Side-chain replacements in a minibinder designed against an acyl carrier protein

The starting design is an 83-residue helical minibinder that lays its first two helices against an acyl carrier protein from Actinomycetes. All structures and binding outcomes described here come from computation, not from experiment.

Target sequence: MSTDTIEAVRGVVAQHAALERDPATLAPDDDLFDAGMTSHRSVNLMMALEEELDVEFPDSALTRETFTSLRSIATAVDQVRG

Starting binder sequence: SRLRRRLRRAFDAIKNLLERLADDYAAGDPSLTVERIEFVLDLYEGWQRLAAAHPKYVDIPDDDQAEAERLAAAAREILEAMR

Backbone model:
Amino acid sequence: MSTDTIEAVRGVVAQHAALERDPATLAPDDDLFDAGMTSHRSVNLMMALEEELDVEFPDSALTRETFTSLRSIATAVDQVRG
Amino acid sequence: SRLRRRLRRAFDAIKNLLERLADDYAAGDPSLTVERIEFVLDLYEGWQRLAAAHPKYVDIPDDDQAEAERLAAAAREILEAMR
């Protein structure tokens, strides 16, 4: 997992998750649901991540655990990319 | 359009997740938790809200939508049984 992937994910979160907290202030392990992420915002984020990063998440990655933090999302992206 | 394709992709993924919940419950799979069921149902609700906001971009057969609703109803029954 790379810092570049975490920063790419941060950008998508900033554009699509509509968090009340500035995504630039999120540490990679900060809990996104504590920062205002909801499950329906997670659907928008999933769609945006797949489009912007040109990946397709396996069904096993579509979990609350995956969407808990910038790092967990980035890990799932890197696993899809190989 | 991109939105049409993305809505269909998300629907297909969520429907597969709903099917997996039913399968895992029937098998007695210990990985099935209240939190997992709630998350999948919340994803489905989120998809429904997005689809209702963009009805002209929802290109999904009536049979597939009815099946997803049946699976969601079954998941809600499982959730009640587990609480």

On binder helix 1, R2 forms a salt bridge with target E51, R6 lies against target M47 and E51, and A10 also meets M47. Binder R9 pairs with target E50 and E56 and hydrogen bonds to the target backbone at F57, while L17 rests on the target loop at D59 and L62. On helix 2, F39 contacts target T63 and R64, and D42, L43 and L50 meet target S39, V43 and N44, respectively. Each mutant is compared with its parent, the best design up to that point.

According to the prediction, R9→Y in helix 1 makes the binder far worse at holding the target. No reliable bound arrangement emerges. Tyrosine lacks the positive charge that pairs arginine with target E50 and E56, and is unlikely to reproduce its hydrogen bond to the F57 backbone.

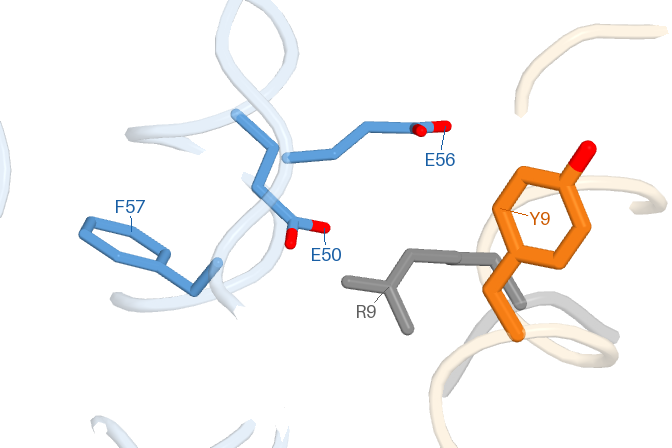
R9→Y is shown with target E50, E56 and F57, with the old side chain gray, the new one orange and target residues blue. These views use one predicted model apiece and draw its polar contacts as dashes; the text counts only contacts that most of the models share.

The predicted grip of the L50→I mutant on the target neither tightens nor loosens. On helix 2, leucine contacts target N44, and its branched isomer also reaches V43 and M47. Meanwhile, the salt bridge to target E56 passes from binder R9 to R5. The wider nonpolar contact brings no net benefit, and the parent is kept.

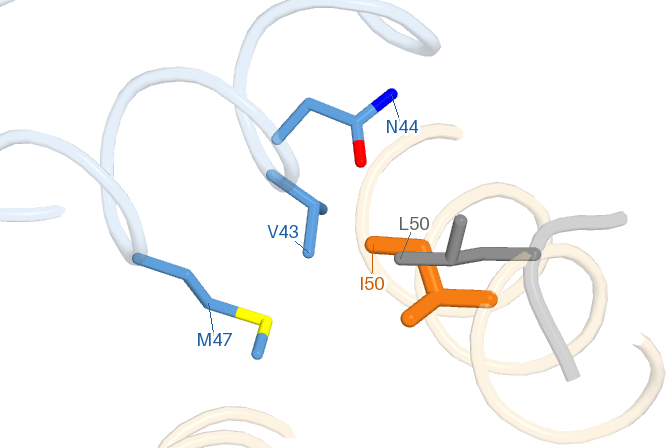
L50→I is shown with target V43, N44 and M47.

Bearing R6→K, L7→I and A13→L, the binder is expected to bind with about the same strength. K6 keeps target M47 but loses E51, I7 has no lasting contact, and L13 fills space against target M46, D59 and L62. Binder N16 and R20 engage target D59, while R9 gives up target E56 for M47. These gains and losses along helix 1 may cancel.

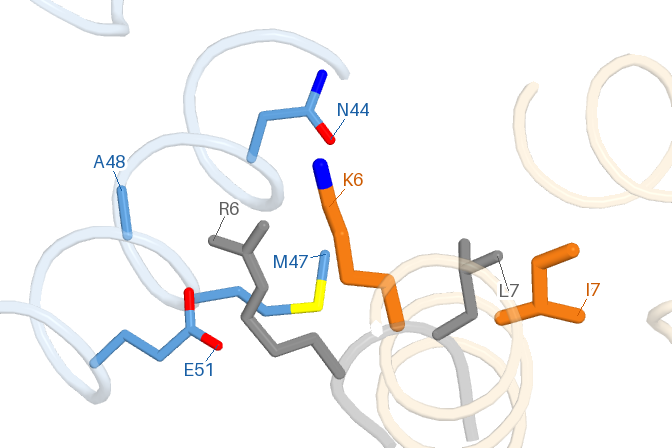
R6→K and L7→I are shown with target N44, M47, A48 and E51.

With A13→V, F39→W and R49→Q, computed binding holds steady. Tryptophan keeps target T63 and R64, extends to F33 and F67, and hydrogen bonds to the L62 backbone. Binder V13 meets target L62 as L17 loses it, Q49 leans on target H40, and R20 pairs with target D59. The site around binder position 39 appears to have room for a larger ring, but the combination offers no advantage.

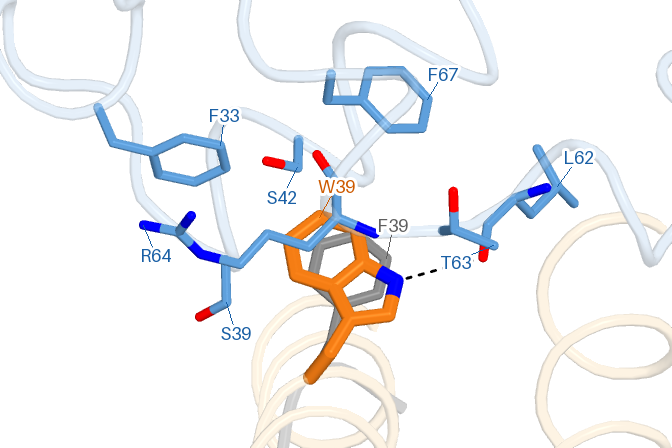
F39→W is shown with target F33, S39, S42, L62, T63, R64 and F67.

The prediction is that R9→Q, A13→N and R49→E together make the binder worse at holding the target. The shorter, neutral Q9 only grazes target E50 and E56, losing both salt bridges and the backbone hydrogen bond. N13 touches target L62 and E49 hydrogen bonds to target H40. Loss of the arginine is the likeliest cause, although this mutant does not isolate it.

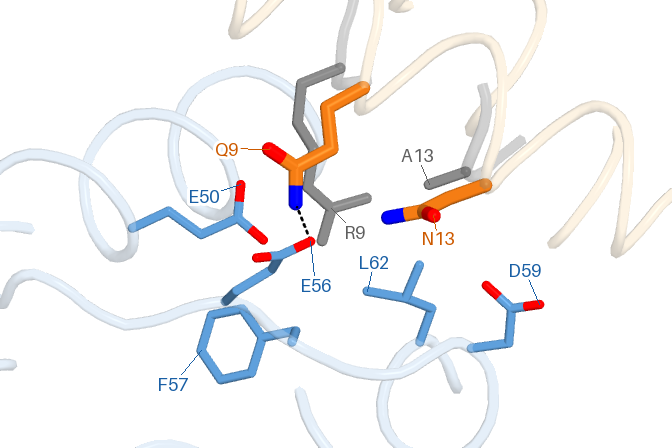
R9→Q and A13→N are shown with target E50, E56, F57, D59 and L62.

The modelled grip of the mutant carrying L3→I, N16→Y and R49→K loosens. I3 and K49, like their predecessors, only brush target M47 and H40, whereas Y16 now lies against target D59. Binder E35 also comes close to target E65. Repulsion between these acids, or a bulky ring beside the target aspartate, could contribute, but no single replacement can be blamed.

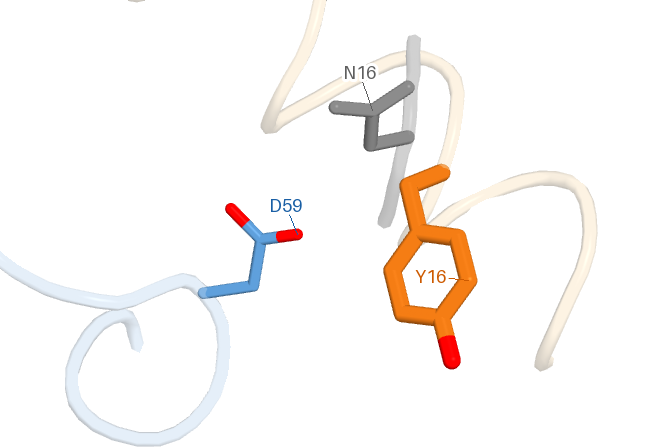
N16→Y is shown with target D59.

Bearing R9→L, F39→L and L50→E, the binder is predicted to bind far less strongly. Its position on the target becomes uncertain, so the new contacts cannot be read. The replacements remove the charge facing target E50 and E56, remove the ring against target T63 and R64, and put an acid where leucine meets target N44. Given the earlier mutants, the first loss might be enough.

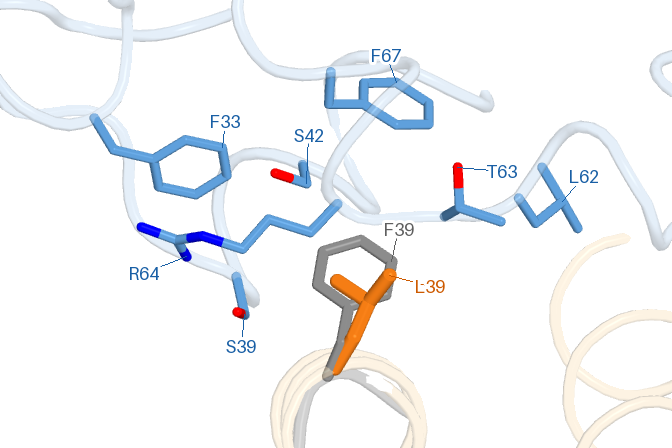
F39→L is overlaid on the parent's bound position, with target F33, S39, S42, L62, T63, R64 and F67.

With D42→Q, G46→T and R49→M, predicted binding weakens sharply. The model finds no dependable complex. In the parent, these helix 2 residues face target S39 and H40, with D42 against the serine and the other two skimming the histidine. A branched threonine may not fit where glycine allows a close approach, but its effect cannot be separated from the others.

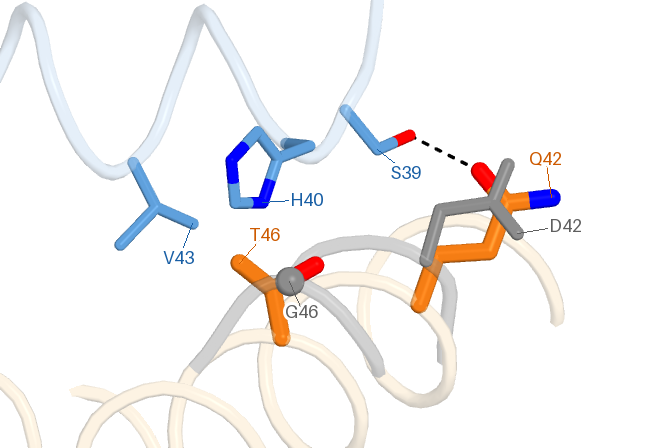
G46→T and D42→Q are shown with target S39, H40 and V43.

According to the prediction, A13→Q makes the binder far better at holding the target. Alanine scarcely reaches target D59 and L62. Glutamine lies against both and hydrogen bonds to D59 and the F57 backbone, which suggests that its length and amide group suit this loop. Elsewhere, binder R5 pairs with target E56 and L43 gains target S42, while R2 no longer rests on target E51, nor L17 on D59. This mutant becomes the parent.

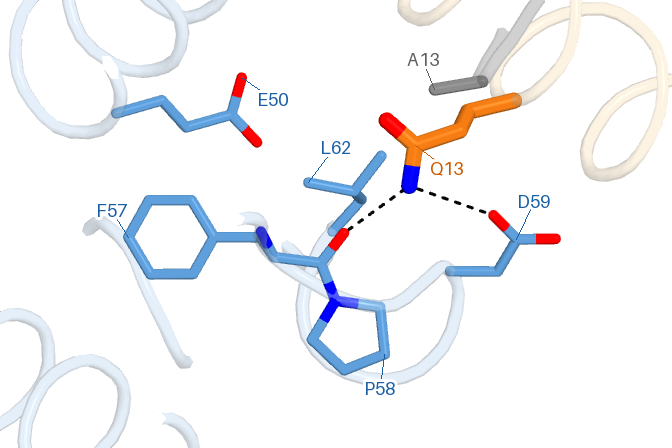
A13→Q is shown with target E50, F57, P58, D59 and L62.

The computed grip of the R6→H mutant loosens. In the new parent, R6 forms salt bridges with target E50 and E51. Histidine, shorter and mostly neutral, offers only a hydrogen bond to E51 and contact with target M47, and the bridge from binder R5 to target E56 also disappears. New contacts from binder R2, F39 and L50 apparently cannot offset the lost charge pairs.

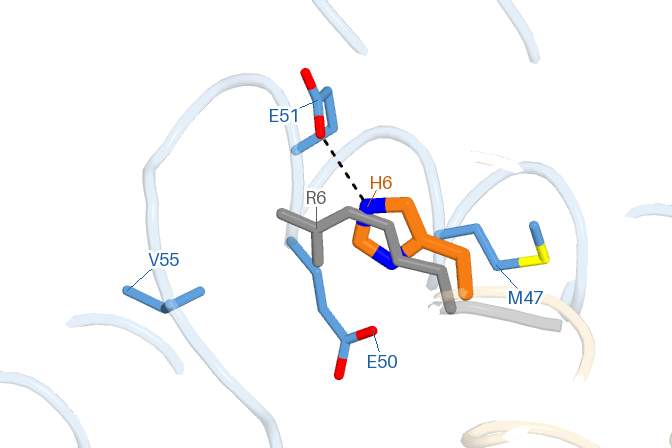
R6→H is shown with target M47, E50, E51 and V55.

Bearing R9→E, E35→D and F39→M, the binder is expected to bind far less strongly. It cannot be placed on the target with confidence. E9 would face target E50 and E56 with the same charge, making repulsion likely. The mutant also shortens the acid that pairs with target R64 and removes the ring lying against target S42, T63 and R64.

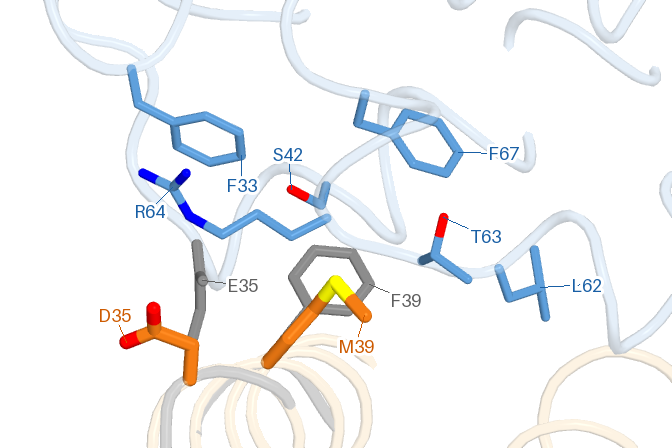
F39→M and E35→D are overlaid on the parent's bound position, with target F33, S42, L62, T63, R64 and F67.

With L17→M, modelled binding weakens greatly. Methionine still contacts target L62, but binder R6 loses its bridge to target E50, and binder F39 and L43 both lose target S42. The local contact does not explain so large a drop. One possibility is that branched leucine seats the helices in a way that flexible methionine does not.

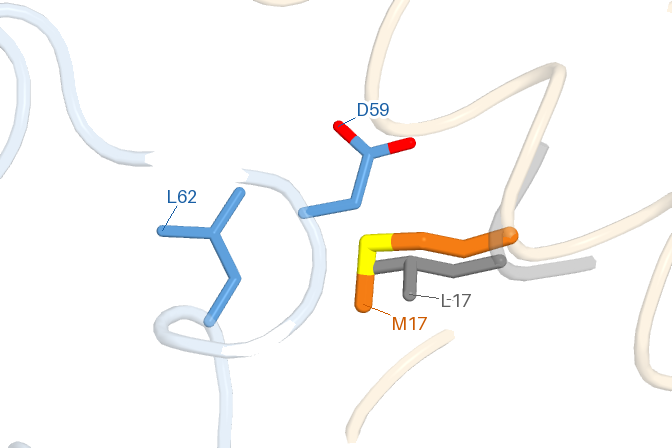
L17→M is shown with target D59 and L62.

In the prediction, L43→T, R49→I and L50→N leave the binder no better or worse at holding the target. T43 keeps target V43 but loses S42, I49 lets go of target H40, and N50 meets target M47 instead of N44. Binder E45 takes over the hydrogen bond to H40, which may help this stretch of helix 2 absorb the changes. The parent is unchanged.

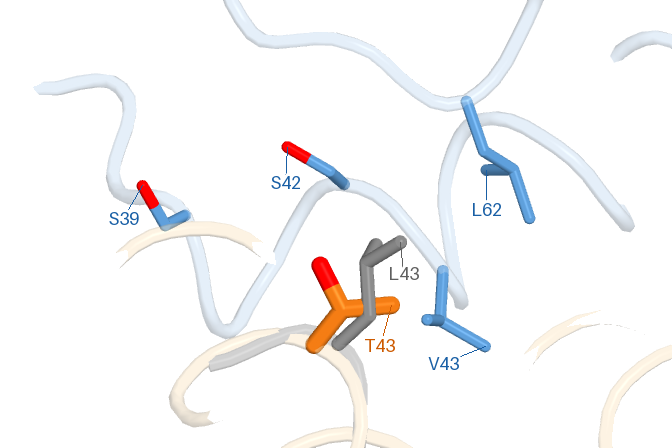
L43→T is shown with target S39, S42, V43 and L62.

The predicted grip of the mutant carrying L3→Y, F39→N and L50→S loosens drastically. No well-defined complex remains. In the parent, L3 is peripheral, F39 covers target S42, T63 and R64, and L50 meets target N44. Small polar residues at both helix 2 positions would bury less surface, a plausible cause that cannot be assigned to either alone.

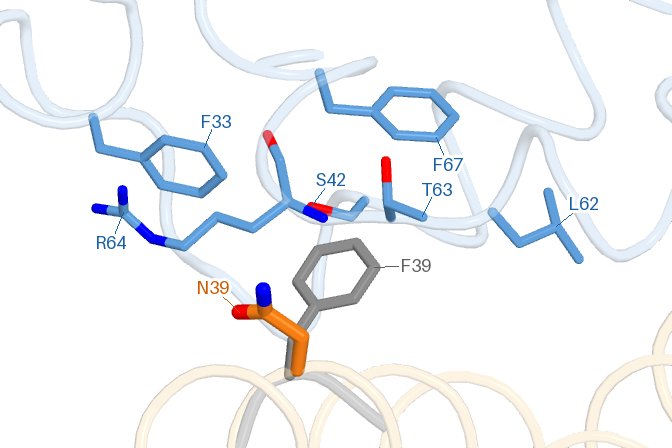
F39→N is overlaid on the parent's bound position, with target F33, S42, L62, T63, R64 and F67.

Bearing R49→D, the binder is computed to bind with essentially unchanged strength. Arginine lies against target H40 and hydrogen bonds to it, whereas aspartate makes only glancing contact. Neither that bond nor the positive charge seems necessary, and the parent is retained.

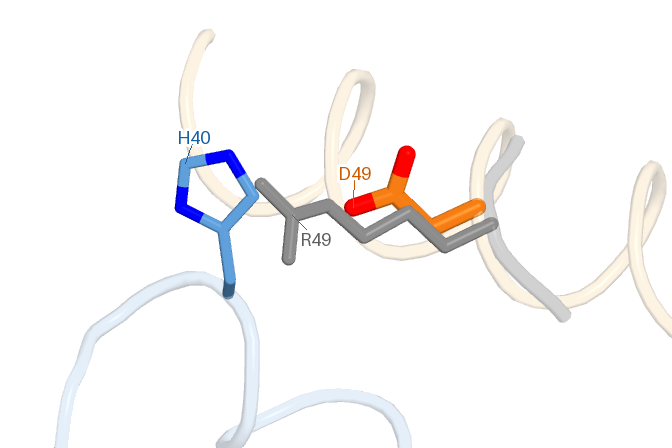
R49→D is shown with target H40.

With Y44→F, predicted binding holds steady. Neither ring makes a persistent contact with the target, and the only contact gained is between binder F39 and target L62. The tyrosine hydroxyl appears to matter little to the interface.

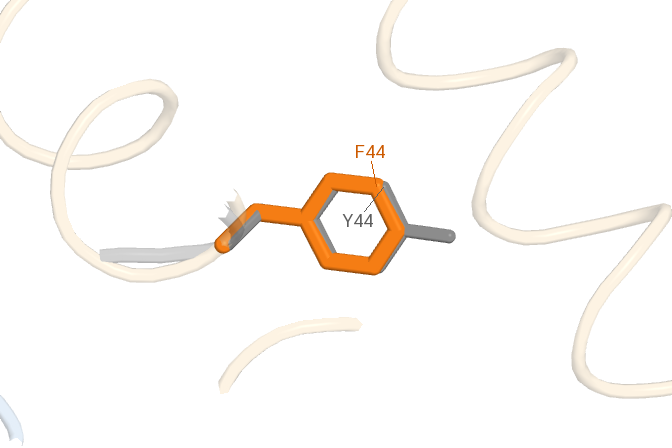
Y44→F is shown, with no target residue near enough to draw.

According to the prediction, A10→T, L17→E and F39→L make the binder far worse at holding the target. The bound arrangement is too uncertain to interpret. Judging from the parent, E17 would bring a charge to nonpolar target L62, near acidic D59. T10 would add bulk beside target M46 and M47, and L39 would give up the aromatic surface. Any of these could contribute.

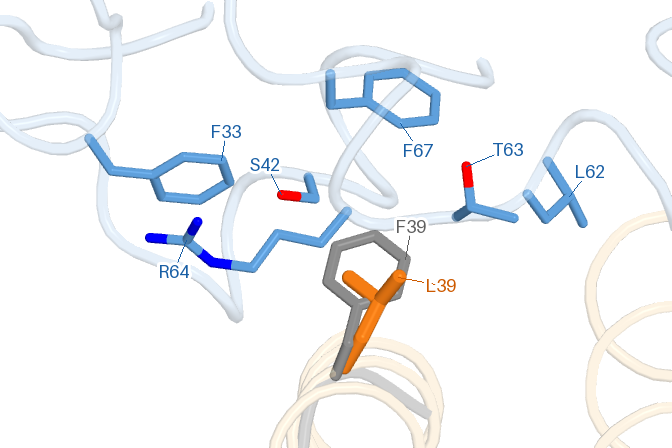
F39→L is overlaid on the parent's bound position, with target F33, S42, L62, T63, R64 and F67.

The modelled grip of the mutant carrying R5→Y, R49→D and E77→R tightens. Y5 trades a salt bridge with target E56 for a hydrogen bond and close contact with the same residue. D49 here touches and hydrogen bonds to target H40, and R77, on helix 3, has no stable target contact. Since R49→D alone is neutral, Y5 is a plausible source of the gain, but it is not tested separately. All three replacements pass into the new parent.

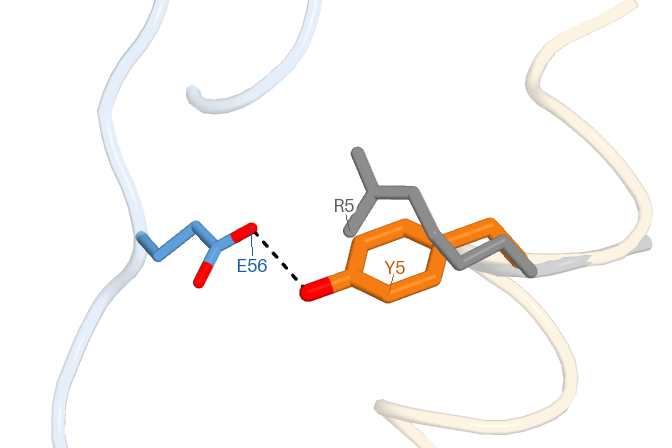
R5→Y is shown with target E56.

Bearing R20→Q, E35→S and L50→I, the binder is expected to bind about as strongly as this parent. Position 20 has no lasting contact before or after, and I50 meets target V43 and N44 just as leucine does. S35 loses the salt bridge to target R64 but also removes a negative charge near target E65, and these effects may balance. The replacements are not carried forward.

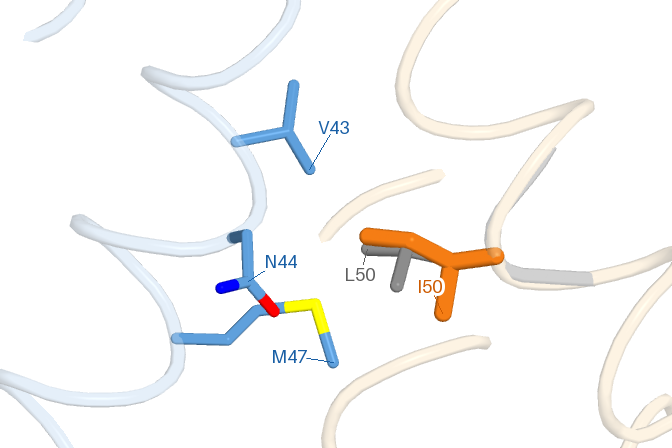
L50→I is shown with target V43, N44 and M47.

The best design overall differs from the start by R5→Y, A13→Q, R49→D and E77→R. It is predicted to bind far better than the starting design, and its interface is modelled with confidence.

Final binder sequence: SRLRYRLRRAFDQIKNLLERLADDYAAGDPSLTVERIEFVLDLYEGWQDLAAAHPKYVDIPDDDQAEAERLAAAARRILEAMR

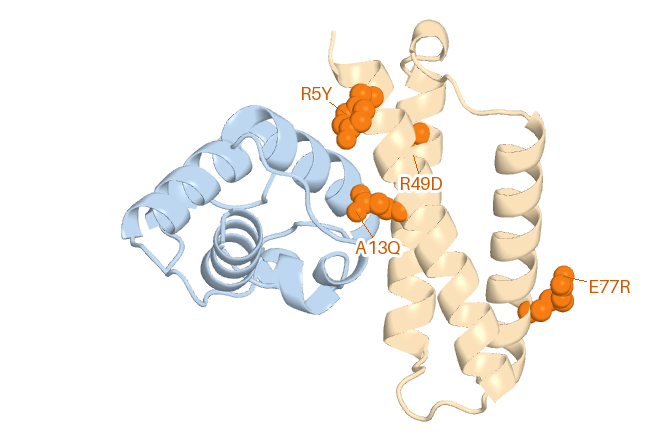
The whole final complex is shown with the target pale blue, the binder pale orange and the side chains that differ from the start as orange spheres.

The predictions favor a binder whose first helix matches the target's acidic surface and adjoining loop. That means arginine at position 6 for target E50 and E51, and arginine at position 9 for target E50, E56 and the F57 backbone. Glutamine at position 13, hydrogen bonding to target F57 and D59, gives the only gain traced to a single replacement. Leucine at position 17, against target L62, is strongly preferred even to methionine. Tyrosine at position 5 appears to suit target E56, with the caveat that it arrives with two other replacements.

On helix 2, the predictions favor an aromatic residue at position 39 against target T63 and R64. Phenylalanine serves and tryptophan is tolerated in combination, while every mutant with a nonaromatic residue there fares much worse, though always alongside other changes. Binder D42 and G46 are safest left alone near target S39 and H40, whereas positions 35, 43, 44, 49 and 50 accept some variation. The main things to avoid are removing or reversing the positive charges at positions 6 and 9, disturbing L17, and assuming that added contact alone will strengthen predicted binding.